Scientist: How does a small helical binder grip a surface that mixes aromatic rings, both kinds of charge and exposed backbone? That is the problem posed by this site on a PadR family transcriptional regulator from Thermoprotei.

The target sequence is MDESKLNKVIEKILKDIRIGFYQLIVLKIIVDKGQLHGYAVRKAIQDLSSGRLNPSESTIYDTLKKLEKYGLIEGFWAQSPLGGPMRKYYKAKKEAKMILDQVLKELEELNKIIKGSKDD

The starting minibinder, 92 residues long, is SDDDEEEERLVRILYQAIRWLIRALRRRDEEAVDEILSQMYEAAMELPEDVARRVLRRALREIRRTVPPDPLTDRALRRIRRFRRLIRRYRR

This is the structural model for those sequences.
């Protein structure tokens, strides 16, 4: 497999992983910032990844709706204190941080399986 | 009912967003356009399909009528048409 084909396979795998990972990334951003609107979430992803992650609007919307369905965030329409159009804001529910932390612990265990711990 | 009140509120939010979008397009404020379009998508997805698509069609009409053609406006029109297609596909 030449380097060009290898890179294409790597990107394919990473794309699939990123789609599944957006729930955790979005939840962490909302938990850390407390409250922000959907556009700010998309911007935060781009900023935190130094532009490496550029999710579509539908990806962000689907992720936010899924987190709302799970009861991890709550959305509401409000006007910014600075004025302008109404925005939909999202805030983390009280269980959100605990659940995020537990999922991150489970991911750590999966990572150990993939890497094969040498210290055991 | 509470569902009718929320629908009416979302429609008002969308009409407000259209007015802000037109202002942002006229001043060529690319970041404001991007933000307002994202907000319009969120509001439209919470509405019944036929209502959302009707309001977005009005947005296309109003922009074409009131904003001179330019690349930013063309991109905004394309995004709104994409929203209308996505709403149909997800709601069927």
């Amino acid at each position: 497999m030449d380097e060009s084909k290898l890179n294409k396979v790597i990107e394919k795998i990473l794309k699939d992983i990123r789609i599944g990972f957006y729930q955790l990334i979005v939840l962490k951003i909302i938990v850390d910032k407390g409250q922000l609107h959907g556009y700010a979430v998309r911007k935060a992803i781009q900023d935190l990844s130094s532009g490496r992650l550029n999710p579509s609007e539908s990806t962000i919307y689907d992720t936010l709706k899924k987190l709302e369905k799970y009861g991890l965030i709550e959305g509401f329409w409000a006007q910014s204190p600075l004025g302008g159009p109404m925005r939909k804001y999202y805030k983390a529910k009280k269980e959100a941080k605990m659940i995020l932390d537990q999922v991150l612990k489970e991911l750590e265990e999966l990572n150990k399986i993939i890497k094969g711990s040498k210290d055991d | 009912s509470d569902d009718d009140e929320e629908e009416e509120r979302l429609v008002r939010i969308l009409y407000q967003a259209i007015r802000w979008l037109i202002r942002a397009l006229r001043r060529r404020d690319e970041e404001a356009v991007d933000e307002i379009l994202s907000q319009m998508y969120e509001a439209a997805m919470e509405l019944p399909e036929d209502v959302a698509r009707r309001v977005l069609r009005r947005a296309l009409r109003e922009i074409r009528r009131t904003v001179p053609p330019d690349p930013l406006t063309d991109r905004a029109l394309r995004r709104i048409r994409r929203f209308r297609r996505l709403i149909r596909r997800y709601r069927r």

Colleague: Every structure and outcome here is computed, with nothing measured. The binder's first helix lies against the target's Trp77 and its Gly84–Met86 loop. The second runs across the target's Tyr39, Glu57 and Tyr61 to the same tryptophan, while the fourth also reaches Glu57.

Scientist: The first candidate mutates the binder's second helix with Glu31→Arg + Glu35→Arg. Glu31 grazes the target's Tyr39, while Glu35 rests on that ring and forms a salt bridge with the target's Arg87. What happens?

Colleague: It ranks far lower, and no reliable bound arrangement emerges. Repulsion from the target's Arg87 is plausible, though the two mutations can't be separated.

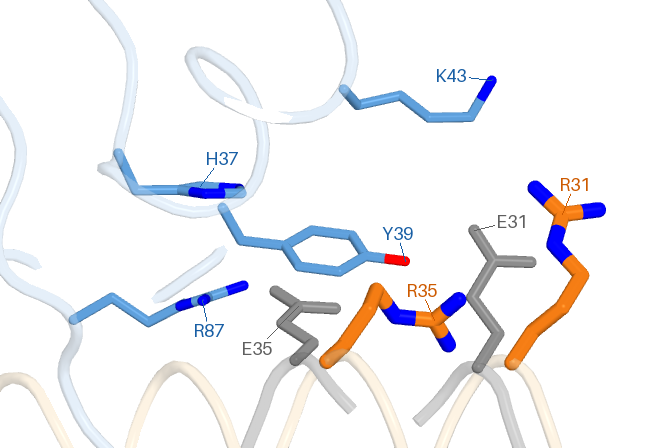
Glu31→Arg + Glu35→Arg near the target's His37, Tyr39, Lys43 and Arg87, with old side chains gray, new ones orange and target residues blue. Each close-up shows one of several predicted models, with close polar atoms joined by dashes; some don't hold up in repeat predictions, and the text doesn't count them.

Scientist: What about Glu35→Asp, shortening the acid that meets the target's Tyr39 and Arg87?

Colleague: Predicted binding is essentially unchanged. Aspartate keeps both interactions, so the exact length seems unimportant. The parent sequence, meaning the best so far, stays.

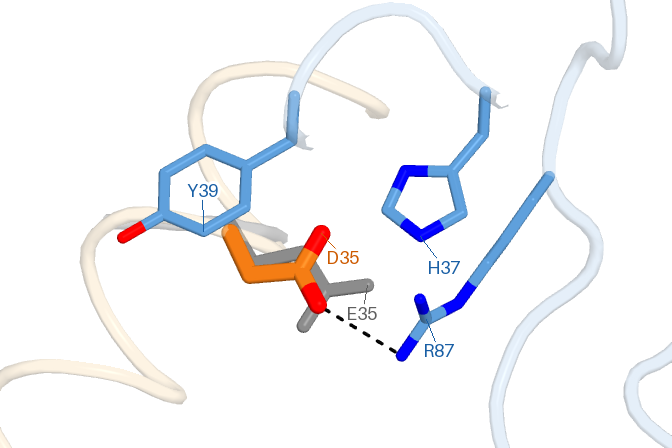
Glu35→Asp beside the target's His37, Tyr39 and Arg87.

Scientist: Gln39→Leu? This second-helix glutamine only brushes the target's Trp77, Pro85, Met86 and Arg87.

Colleague: That is expected to reduce affinity sharply. Leucine settles against the target's Pro85 and Arg87, but the binder's Gln16 loses its hydrogen bond to the loop, and its Trp20 and Glu42 each lose a packing contact. The branched, nonpolar group may unsettle its neighbours.

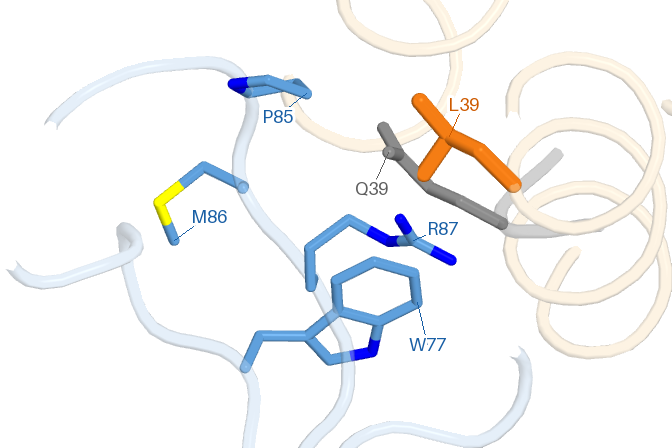
Gln39→Leu among the target's Trp77, Pro85, Met86 and Arg87.

Scientist: Suppose Glu35→Thr puts a neutral group by the target's Tyr39 and Arg87.

Colleague: It underperforms badly in silico. Threonine still touches the ring but has no salt bridge, and the binder's Glu42 and Glu46 lose contacts with the target's Trp77. Set beside aspartate, this suggests that the charge matters.

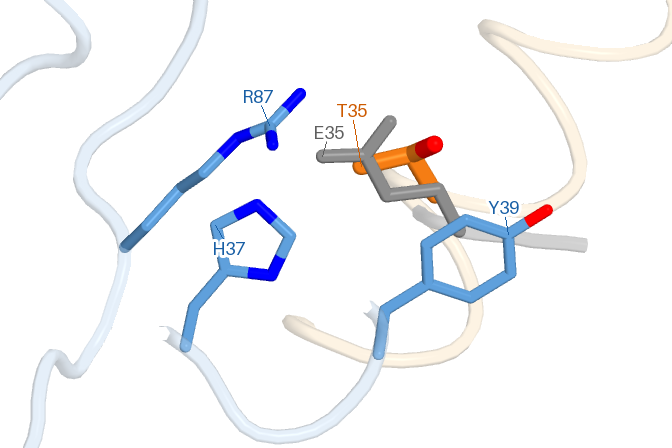
Glu35→Thr with the target's His37, Tyr39 and Arg87.

Scientist: And Ser38→Tyr, midway along the second helix? The serine hydrogen-bonds to the target's Glu57.

Colleague: This ranks higher and becomes the parent sequence. Tyrosine gives up that bond but lies against the target's Gly38, Tyr39, Glu57 and Ile60, probably filling space that serine leaves empty. Elsewhere, the binder's Tyr90 gains contact with the target's Asp62.

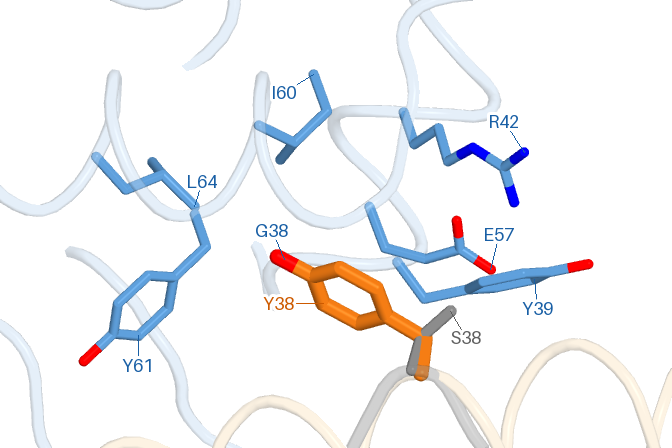
Ser38→Tyr among the target's Gly38, Tyr39, Arg42, Glu57, Ile60, Tyr61 and Leu64.

Scientist: Next is Glu31→Asp + Tyr41→Asn. Glu31 now hydrogen-bonds to the target's Tyr39, and Tyr41 covers the target's Glu57, Ser58 and Tyr61.

Colleague: The candidate ranks about level, so neither mutation is kept. Asp31 hardly reaches the target, Asn41 finds no lasting partner, and the binder's Asp34 loses its polar links. The contacts don't explain why this costs so little.

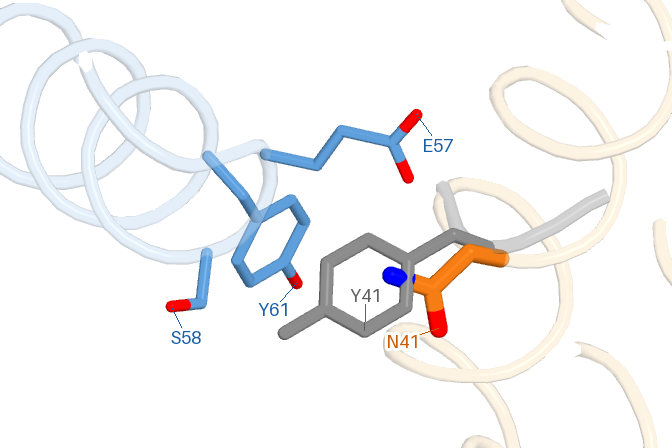
Tyr41→Asn opposite the target's Glu57, Ser58 and Tyr61.

Scientist: How does Glu35→Val fare at the contact with the target's Tyr39 and Arg87?

Colleague: Predicted binding is reduced. Valine keeps the ring contact without the salt bridge, and the binder's Asp34 loses its bonds to the target's Tyr39 and Arg42. Like threonine, valine is uncharged and branches near the backbone, which suits helices poorly, so both features may contribute.

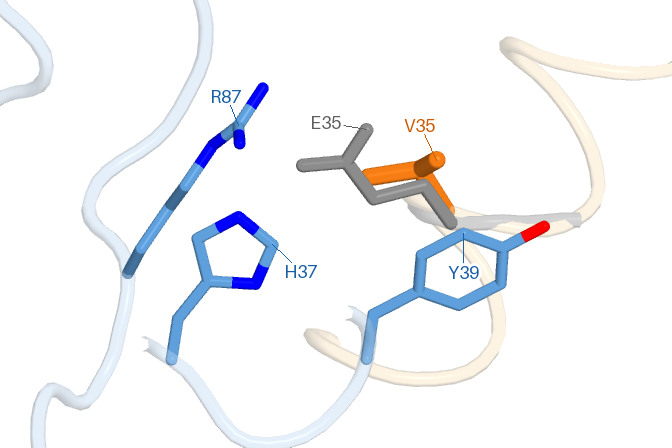
Glu35→Val facing the target's His37, Tyr39 and Arg87.

Scientist: In the first helix, Gln16 hydrogen-bonds to the backbone of the target's Met86. What does Gln16→Glu do?

Colleague: It leaves the ranking much the same and isn't adopted. Glutamate, which can't donate a hydrogen bond, makes no persistent contact. That bond alone appears dispensable.

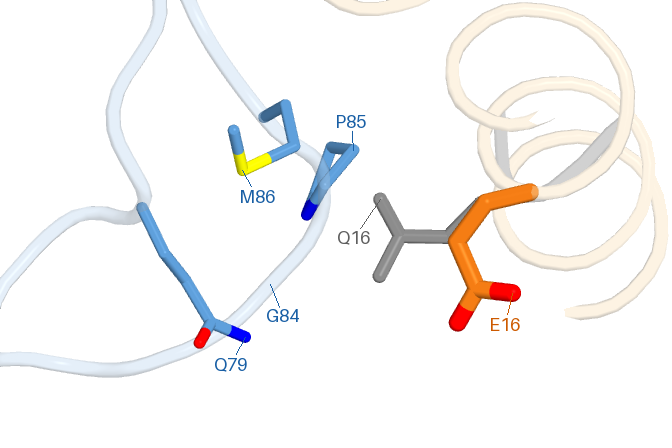
Gln16→Glu near the target's Gln79, Gly84, Pro85 and Met86.

Scientist: Take Glu31→Gly + Ala43→Lys. The glutamate hydrogen-bonds to the target's Tyr39, and the second-helix alanine sits against the target's Trp77.

Colleague: It ranks much worse. Gly31 scarcely touches the target. Lys43 keeps the tryptophan contact and bonds to the target's Met86 backbone, but the binder's Arg9, Ile13 and Glu46 lose interactions with Trp77. Lysine may crowd that ring, or glycine may loosen the helix.

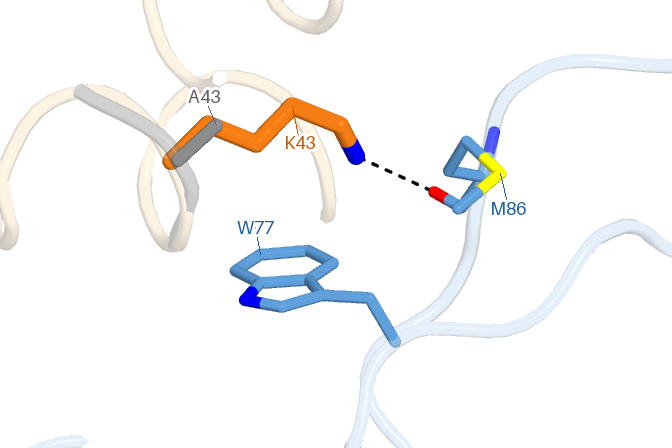
Ala43→Lys beside the target's Trp77 and Met86.

Scientist: What does Glu35→Asp do with the binder's Tyr38 in place? The glutamate still meets the target's Tyr39 and Arg87.

Colleague: Predicted binding is again about the same, and glutamate stays. Aspartate preserves both contacts, which apparently suffices even though the binder's Asp34 loses its polar links.

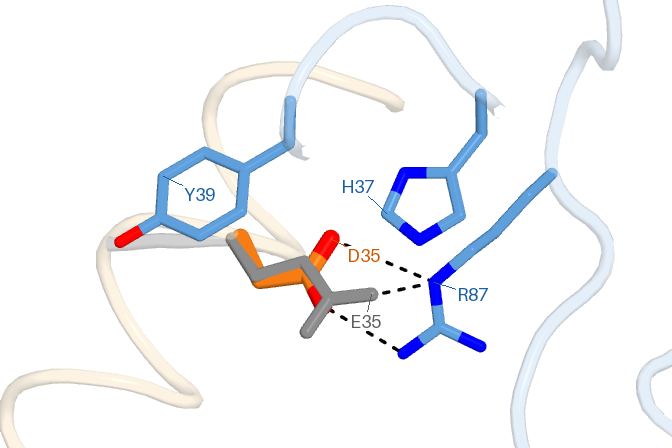
Glu35→Asp alongside the target's His37, Tyr39 and Arg87.

Scientist: Glu46, late in the second helix, hydrogen-bonds to the target's Trp77 and both touches and pairs with its Lys88. What about Glu46→Gly?

Colleague: The ranking barely moves, so the parent sequence stands. Glycine only skims the target's Tyr61. Perhaps glutamate's bonds scarcely repay the cost of immobilizing a flexible side chain and drawing it out of water.

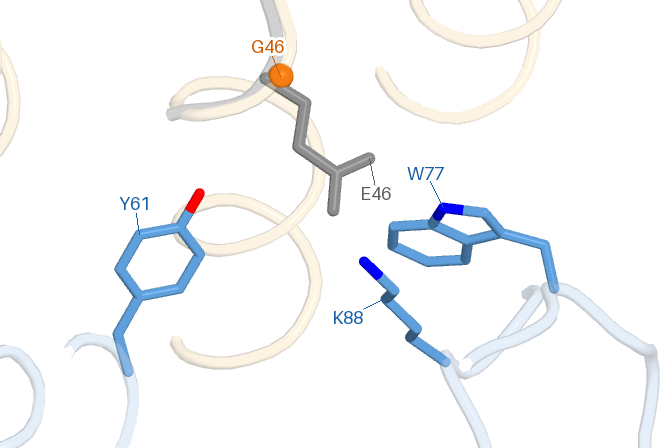
Glu46→Gly near the target's Tyr61, Trp77 and Lys88.

Scientist: And Trp20→Ile? This first-helix ring lies over the target's Gly84 and Pro85.

Colleague: It is expected to reduce affinity. Isoleucine reaches only the proline, and the binder's Gln16 loses its backbone bond. A broad, flat ring probably covers this loop better.

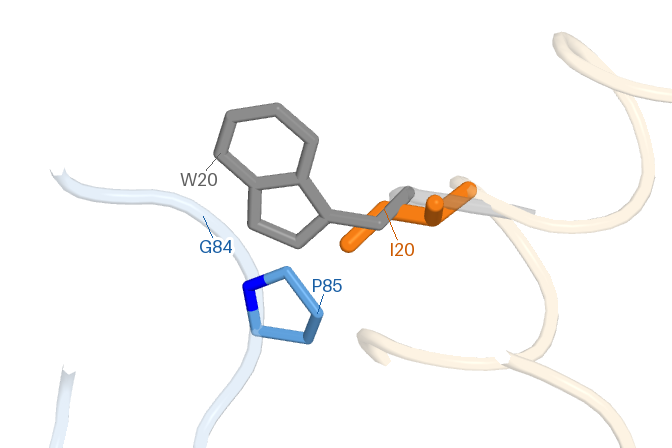
Trp20→Ile against the target's Gly84 and Pro85.

Scientist: What of Glu46→Asp, shortening the acid that engages the target's Trp77 and Lys88?

Colleague: This outperforms the parent sequence in silico and replaces it. Aspartate leaves the tryptophan, hydrogen-bonds to the target's Tyr61 and forms salt bridges with both its Lys65 and Lys88. The shorter acid seems placed to make productive bonds, whereas glutamate does no better than glycine.

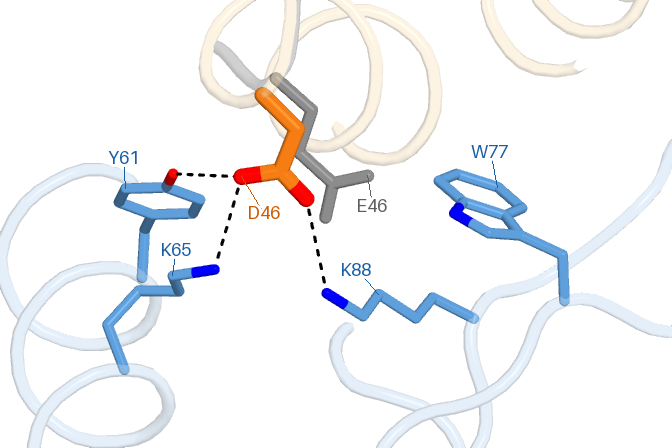
Glu46→Asp among the target's Tyr61, Lys65, Trp77 and Lys88.

Scientist: Consider Trp20→Thr + Gln39→Leu. Trp20 covers the target's Gly84 and Pro85, while Gln39 lightly touches its Trp77 and Pro85 through Arg87.

Colleague: The pair ranks lower. Thr20 has no stable contact, and Leu39 rests on the target's Trp77. Both positions have proved sensitive in earlier predictions, so either could be responsible.

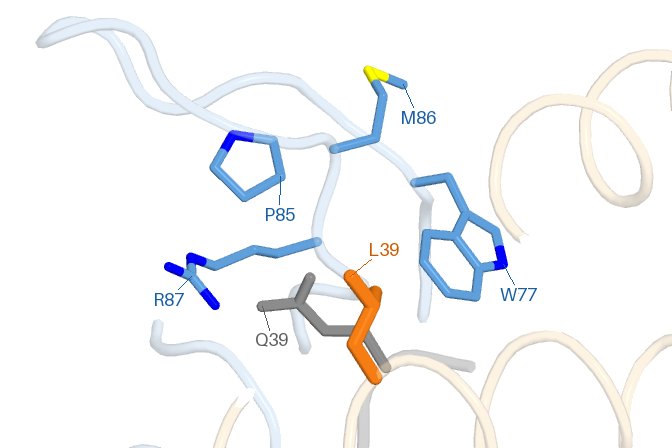
Gln39→Leu by the target's Trp77, Pro85, Met86 and Arg87.

Scientist: How about Tyr41→Leu + Arg79→Glu? Tyr41 lies on the target's Glu57, Ser58 and Tyr61. Arg79, in the fourth helix, pairs with that Glu57 but sits near the target's Arg42.

Colleague: Predicted binding is reduced. Leu41 only grazes the target's Glu57, and Glu79 brings a negative charge close to it. Turning that attraction into repulsion may hurt, though the lost ring could contribute.

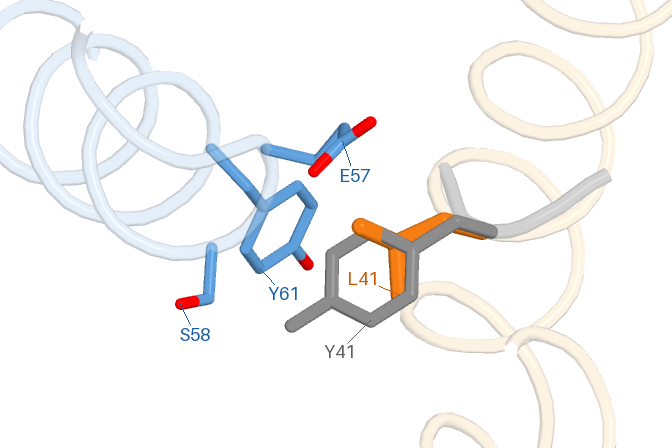
Tyr41→Leu opposite the target's Glu57, Ser58 and Tyr61.

Scientist: Then Ala17→Asn + Tyr38→Met? The first-helix alanine has no regular partner, and the tyrosine contacts the target's Gly38, Tyr39, Glu57 and Ile60.

Colleague: It ranks better, and both mutations enter the parent sequence. Asn17 hydrogen-bonds to the target's Met86 backbone. Met38 trades the target's Gly38 for Tyr61 and keeps the other contacts. The added bond, a flexible side chain's closer fit, or both could explain the gain.

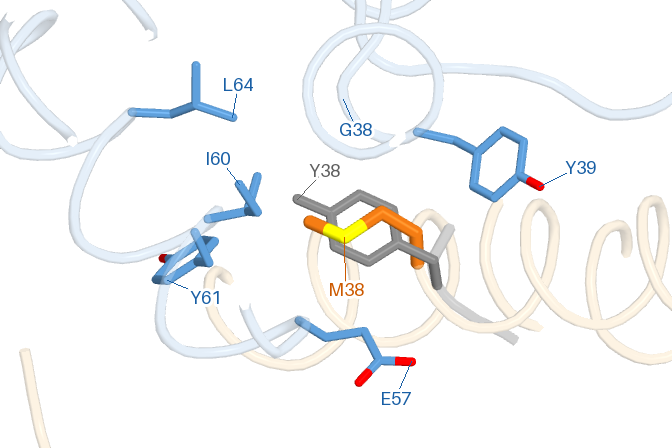
Tyr38→Met among the target's Gly38, Tyr39, Glu57, Ile60, Tyr61 and Leu64.

Scientist: What happens with Glu35→Asp + Tyr41→His? Glu35 now touches the target's His37 as well as its Tyr39 and Arg87, and Tyr41 still covers its Glu57, Ser58 and Tyr61.

Colleague: The candidate ranks far worse. Asp35 keeps the salt bridge but loses the target's His37, His41 hardly reaches its Glu57, and the binder's Gln16 lets go of the loop. Earlier tolerance of aspartate hints at histidine as the cause, but the parent sequence has changed, and Asn41 was tolerated in another pair.

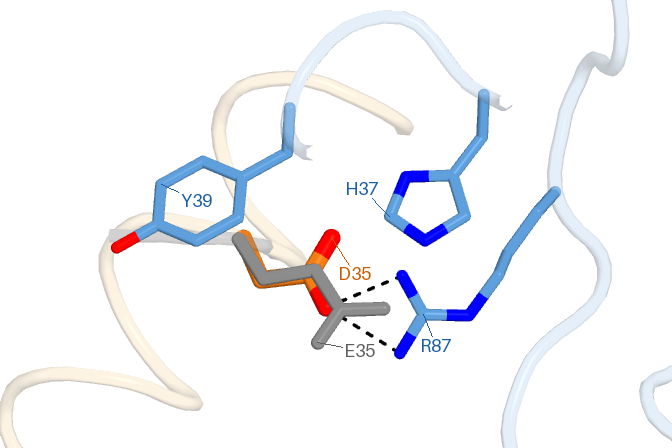
Glu35→Asp near the target's His37, Tyr39 and Arg87.

Scientist: And Glu42→Ile? This second-helix glutamate lies against the target's Trp77 and Tyr90, hydrogen-bonding to the tyrosine.

Colleague: It underperforms in silico. Isoleucine touches the target's Trp77 and Lys88 but loses its Tyr90, and the binder's Met38 slips off the target's Tyr61. Nonpolar packing apparently can't replace an acid that accepts a bond from the tyrosine hydroxyl.

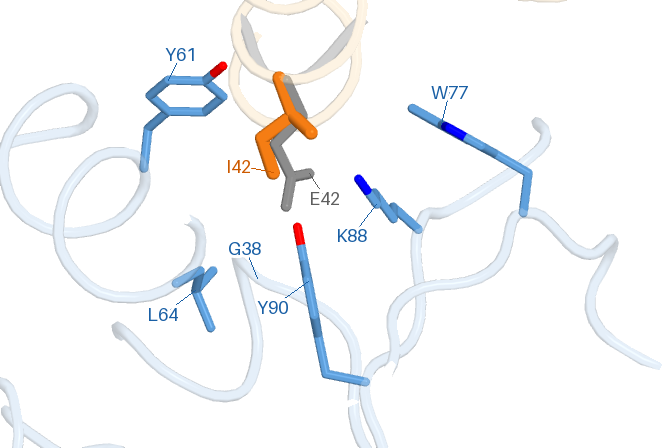
Glu42→Ile among the target's Gly38, Tyr61, Leu64, Trp77, Lys88 and Tyr90.

Scientist: Which design comes out best overall?

Colleague: The one carrying Ala17→Asn + Ser38→Met + Glu46→Asp. It ranks far higher than the start, with a confidently predicted interface.

Its sequence is SDDDEEEERLVRILYQNIRWLIRALRRRDEEAVDEILMQMYEAAMDLPEDVARRVLRRALREIRRTVPPDPLTDRALRRIRRFRRLIRRYRR

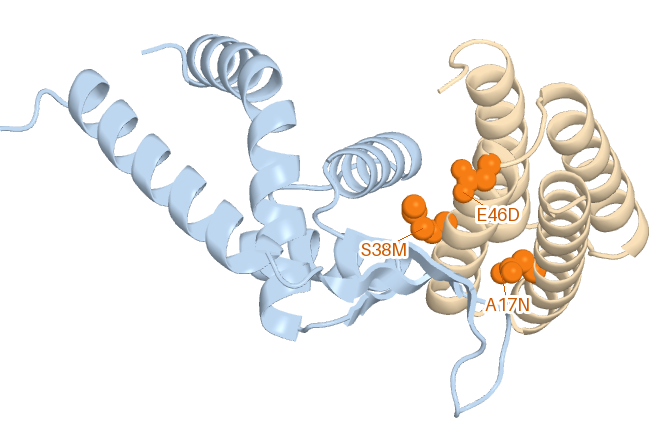
The final complex, with the target pale blue, the binder pale orange and side chains that differ from the start as orange spheres.

Scientist: So what does this target want from a binder?

Colleague: The predictions favor acids at three binder positions: 35 for the target's Arg87, glutamate at 42 for its Tyr90, and aspartate at 46 for its Tyr61, Lys65 and Lys88. They favor a large methionine or tyrosine at binder position 38, against the target's Tyr39, Glu57 and Ile60. The target's loop seems best served by a broad ring at 20 and glutamine at 39, with asparagine at 17 possibly helping.

The binder's Arg9, Leu10, Ile13 and Ala43 surround the target's Trp77, and its Tyr41 and Arg79 meet the target's Glu57, though none is tested alone. The predictions argue against losing the negative charge at 35, shrinking Trp20, or putting branched nonpolar side chains at 39 or 42. More tentatively, they discourage a long side chain at 43 and an acid at 79.